User: My target is a FrmR-family DNA-binding transcriptional regulator, with this sequence: MGDLMMLNEESCCDTQEKNGNYSGELQDKLIKRMNRIEGQVKGIKNMIIKKAYCDDILHQISASQAALDSVSRVLLESHINTCVIDRLKQDDTEIVKEFLTTISKITK

The starting design is an 83-residue minibinder: SEEEEAEAELKKAMTTHLENFLEVMAKDDPSEEEAEELAKLHVELERKAKKLPHARWYQVLVDLYKDMMEEKPKLKEALKRAQ

How does it sit on the target?

Advisor: All structures and binding effects here are computed, and none is measured. Binder helix 1 lays L18, E19, L22 and A26 over a hydrophobic patch of target V84, L88, F99 and L100, while binder D28 forms a salt bridge with target K89. On helix 3, W57, L61, L64 and M68 cover a surface including target L76, I80, I103 and I106. Binder R56 and D67 pair with the opposite charges of target D69 and R73.

User: What do the binder swaps T15A and M68I do together?

Advisor: This variant ranks worse, so the start remains the incumbent, the best design so far. Binder T15 only grazes target L100, whereas M68 rests against target E77 and I80. The variant cannot be placed reliably, leaving no new contacts to explain the drop.

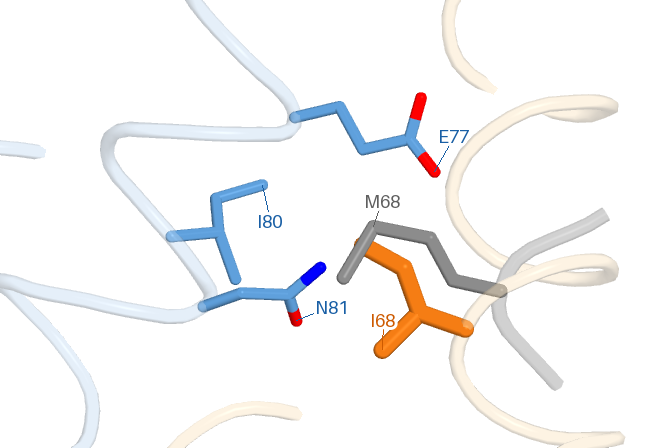
Binder swap M68I beside target E77, I80 and N81, with the old side chain gray, the new one orange and target residues blue. Dashes in these pictures mark polar contacts in a single prediction; some don't hold up in repeat predictions, and the text doesn't count them.

User: What about W57M?

Advisor: Predicted affinity is far higher, and this becomes the incumbent. Methionine keeps tryptophan's contacts with target S72, I106 and T107 but gives up D69 and L76. Binder R56 now reaches target Q65 and binder V60 reaches target D69, though binder M68 leaves target E77. A slimmer, flexible side chain may let helix 3 settle better.

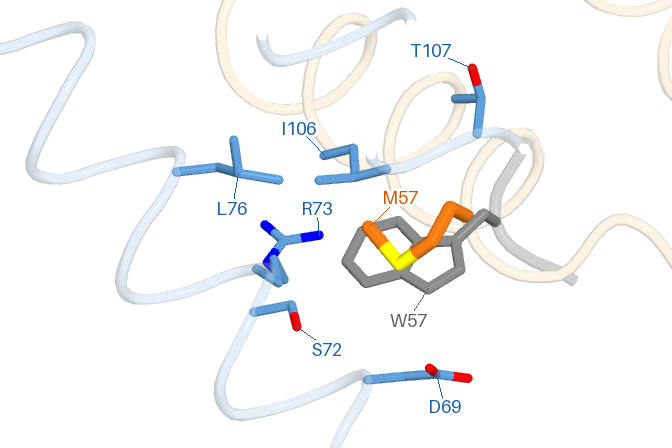
Binder swap W57M among target D69, S72, L76, I106 and T107.

User: And E19G, L22F and L61V?

Advisor: They are predicted to be very damaging and are dropped. In the incumbent, E19 meets target L100, L22 meets target V84 and V96, and L61 meets target I103. No dependable arrangement emerges afterward. Glycine could loosen helix 1, phenylalanine could crowd and valine could fall short, but their effects cannot be separated.

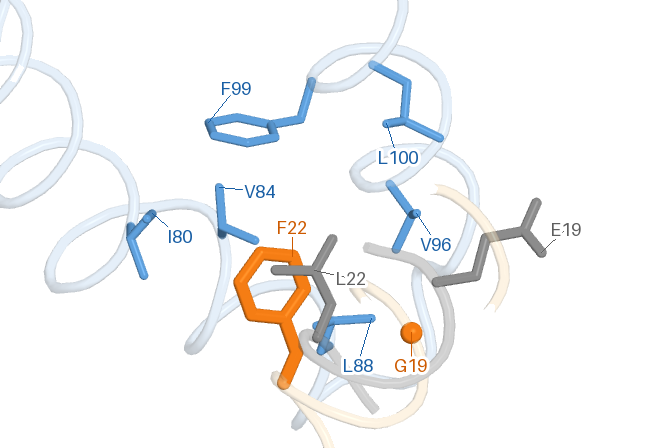
Binder swaps L22F and E19G near target V84, L88, V96 and L100.

User: How does A55N with Y58A fare?

Advisor: The pair is predicted to bind more tightly, and both swaps carry forward. Loop residue A55 has no steady partner, whereas asparagine hydrogen-bonds to the backbone of target T107. Binder A58 gives up most of tyrosine's contact with that threonine. Binder M14 also gains target I103, and binder L61 gains target L76. The hydrogen bond, the reduced bulk or both may help.

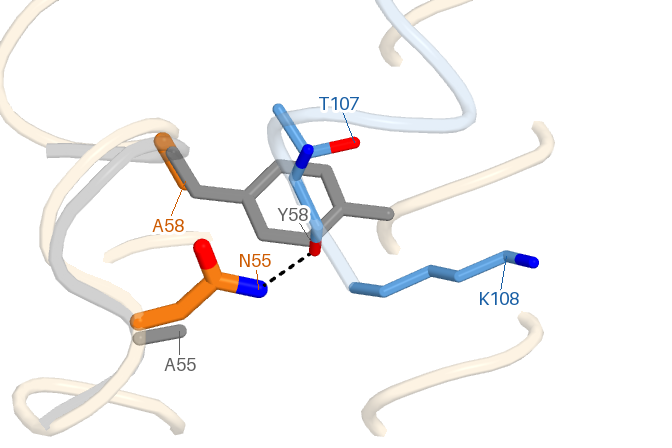
Binder swaps A55N and Y58A beside target T107 and K108.

User: What happens with N55L, V60I and Y65F?

Advisor: The variant is inferior by the score, so the incumbent stays. Leucine leans on target K108, but its side chain cannot hydrogen-bond to T107. Binder I60 keeps valine's partners, target D69 and R73, and position 65 remains peripheral. Binder R56 and M57 gain backbone hydrogen bonds to target K108 but lose packing against D69 and T107 respectively, possibly a poor trade.

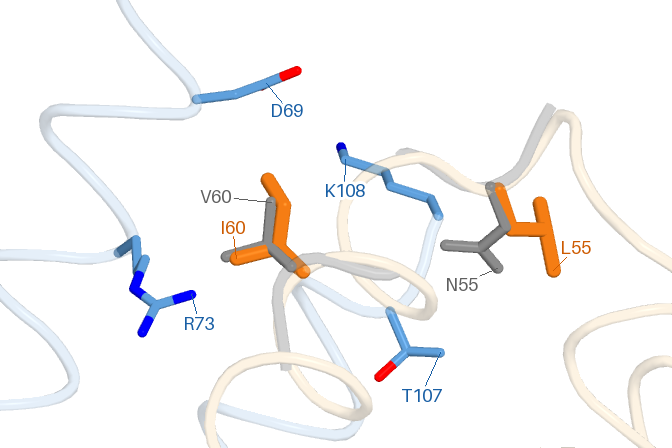
Binder swaps V60I and N55L with target D69, R73, T107 and K108.

User: And R56I alone?

Advisor: It is predicted to bind more weakly, and arginine is retained. R56 lies along target Q65 and D69, forming a salt bridge with the latter. Short, uncharged isoleucine hardly reaches D69, suggesting that length and positive charge matter here.

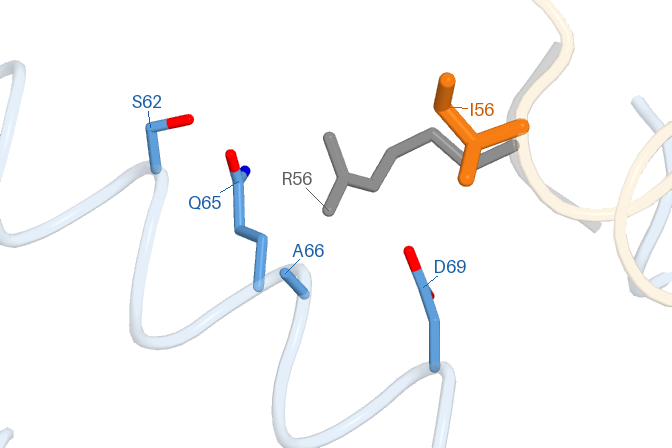
Binder swap R56I facing target S62, Q65, A66 and D69.

User: What about L22W with Y65F?

Advisor: Predicted affinity is lower, and the pair is set aside. Tryptophan adds target L88 and F99 to leucine's partners, V84 and V96, while binder F65 only skims target I80. However, binder E19 loses target L100, so the large ring may displace helix 1.

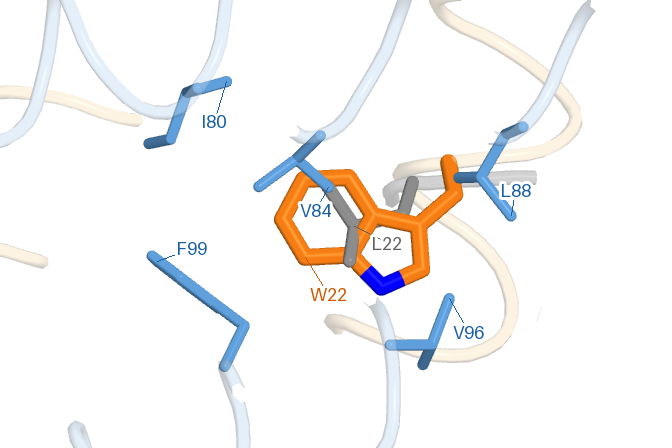
Binder swap L22W among target V84, L88, V96 and F99.

User: How do N55L and M68I combine?

Advisor: They rank far worse, leaving the incumbent unchanged. L55 loses the hydrogen bond to target T107 and scarcely meets K108. Binder I68 touches target I80 as methionine does, but binder L61 loses target L76. The missing bond and a branched side chain less suited to a helix could both contribute.

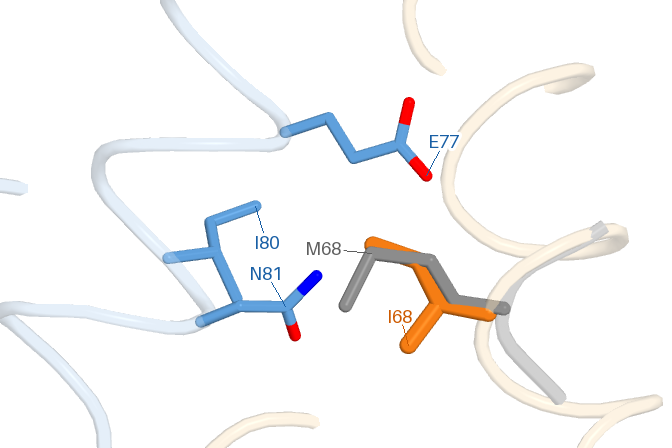
Binder swap M68I beside target E77, I80 and N81.

User: And A26E with M68W?

Advisor: This variant is predicted to bind much more weakly and is discarded. On helix 1, A26 sits against target K89, whereas glutamate merely brushes L88 and K89. Binder W68 keeps target I80, adds E77 and N81, and hydrogen-bonds to E77. Those gains do not explain the drop, though either larger side chain may fit poorly.

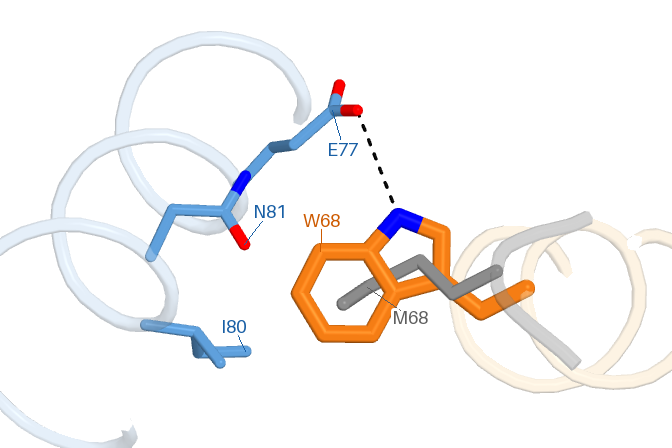
Binder swap M68W beside target E77, I80 and N81.

User: What does Y65F do by itself?

Advisor: It is predicted to be advantageous and joins the incumbent. On helix 3, tyrosine lightly touches target I80 and I103, and phenylalanine only I80, so the contacts offer little explanation. Removing the hydroxyl may suit nonpolar surroundings. The earlier losses involving Y65F probably come from its companion swaps.

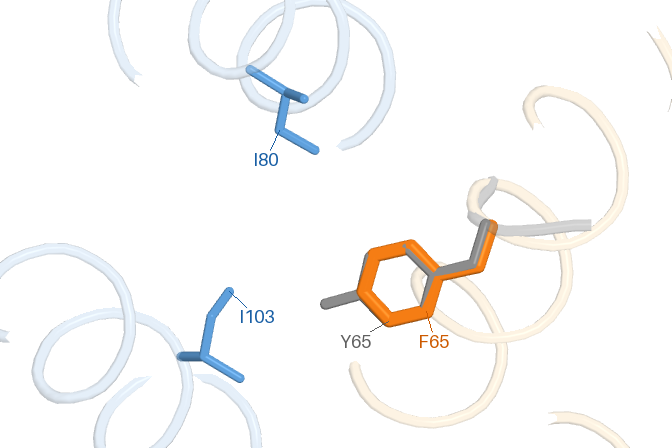
Binder swap Y65F near target I80 and I103.

User: What about M14H and L64N?

Advisor: Predicted affinity is far lower, so neither is kept. Histidine retains methionine's contact with target I103 and adds T107. Binder L64 spans target R73, L76 and E77, but asparagine holds only L76. Binder E19 and L22 also lose contacts, although binder D63 gains a salt bridge to target R73. Weaker hydrophobic packing at position 64 is a plausible cause.

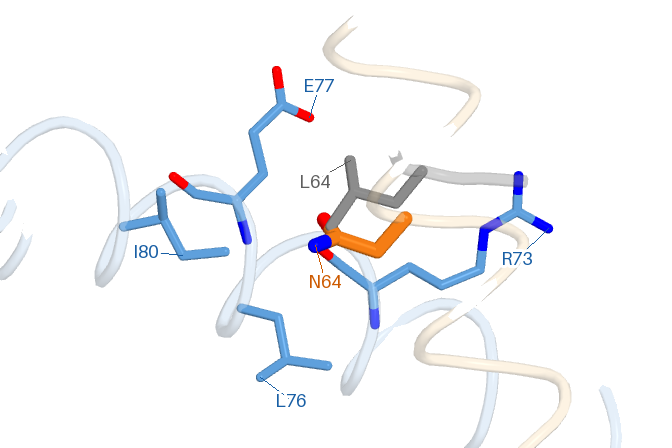
Binder swap L64N against target R73, L76, E77 and I80.

User: And K11L, R56A and L64P?

Advisor: The trio is predicted to be severely damaging, and the incumbent stands. K11 only grazes target S104, but binder R56 and L64 are well engaged. The variant has no trustworthy placement. Alanine cannot form the salt bridge to target D69, and proline probably disrupts helix 3.

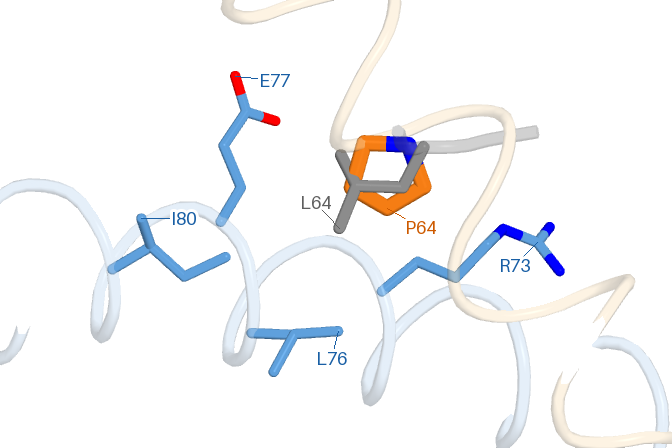
Binder swap L64P against target R73, L76, E77 and I80.

User: How about E23L with M57V?

Advisor: This ranks far worse and is not adopted. Binder position 23 hardly meets target L88 either way. V57 keeps target I106 and T107 but loses S72, while binder A26 shifts from target K89 to L88. Valine may lack methionine's reach, though the pairing leaves that uncertain.

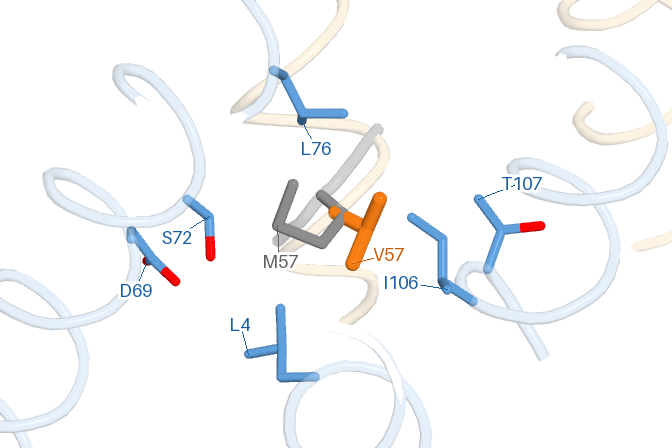
Binder swap M57V among target D69, S72, L76, I106 and T107.

User: What do M14F, L18T and N55L give?

Advisor: They are predicted to bind more weakly, so nothing carries forward. F14 adds target T107 to I103, while the smaller binder T18 keeps target F99 and L100 but loses I103. Binder L55 exchanges the backbone hydrogen bond for contact with target K108. Every variant containing N55L so far loses ground, which suggests that bond matters without isolating it.

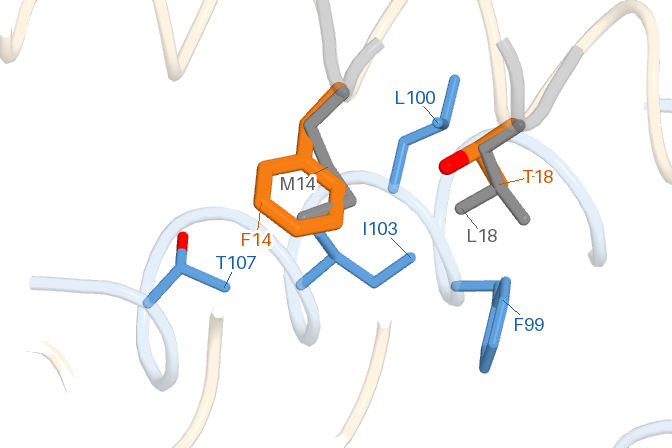
Binder swaps L18T and M14F near target F99, L100, I103 and T107.

User: And R56W?

Advisor: It is far inferior by the score, and R56 stays. Tryptophan rests against target D69 but loses the salt bridge and the contact with Q65. As with isoleucine, hydrophobic bulk seems a poor substitute for a flexible, positive side chain.

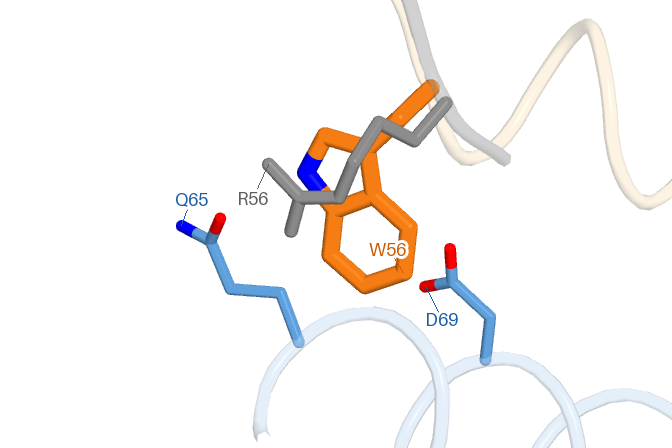
Binder swap R56W facing target Q65 and D69.

User: What about L18T, L22V and E23L?

Advisor: The variant ranks better and becomes the incumbent. T18 again keeps target F99 and L100 while losing I103. Binder V22, though smaller than leucine, adds target L88 and F99 to V84 and V96. Binder L23 settles against target L88, which glutamate only brushes. Binder F21 gains target I80, binder A26 moves from target K89 to L88, and binder D28 forms a salt bridge with target K89. Helix 1 may sit more snugly, but no single swap can take the credit.

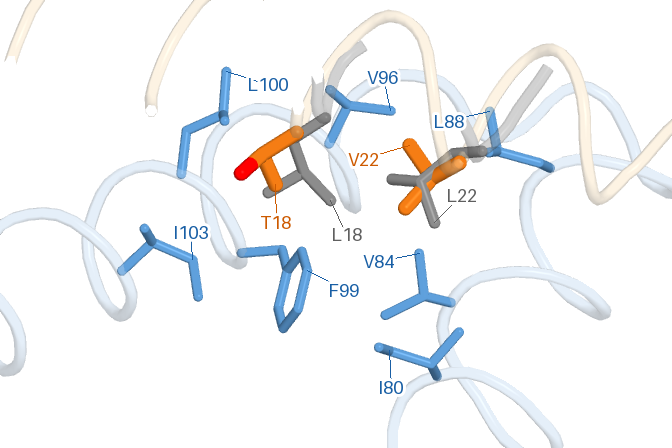
Binder swaps L22V and L18T among target V84, L88, V96, F99, L100 and I103.

User: Which design is best overall?

Advisor: The incumbent carrying L18T, L22V, E23L, A55N, W57M, Y58A and Y65F ranks far better than the start, with a confidently predicted interface. Its sequence is: SEEEEAEAELKKAMTTHTENFVLVMAKDDPSEEEAEELAKLHVELERKAKKLPHNRMAQVLVDLFKDMMEEKPKLKEALKRAQ

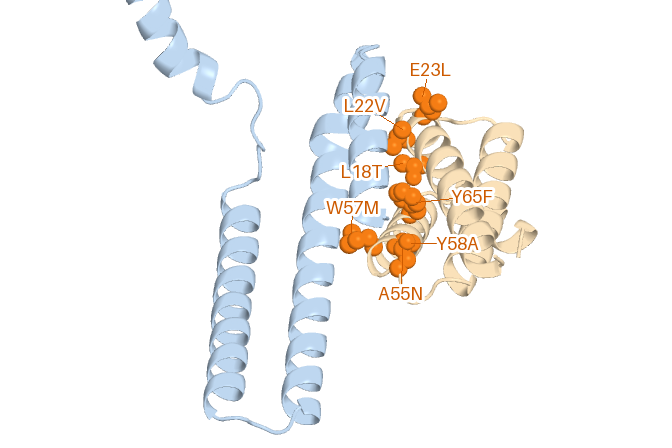
The whole final complex, with the target pale blue, the binder pale orange and side chains that differ from the start as orange spheres.

User: What does this target want from a binder?

Advisor: The predictions favor two helices of fitted hydrophobic side chains with polar contacts at the edges. Single swaps give the clearest preferences: methionine over tryptophan at binder position 57, arginine at 56 opposite target D69, and phenylalanine over tyrosine at binder position 65.

Combined swaps more tentatively support keeping binder L61, L64 and M68 over target L76, I80 and I103, and pairing a small binder A58 with N55, which bonds to the backbone of target T107. On helix 1, they favor compact T18 and V22 together with nonpolar L23, covering target V84, L88, V96, F99 and L100. Binder D28 and D67 supply modelled salt bridges to target K89 and R73, though neither is varied.

The predictions argue against removing the charge at binder position 56 and, less directly, against leucine at 55, valine at 57, asparagine or proline at 64, isoleucine at 68, and large rings at 22 or 68, even where those rings add contacts.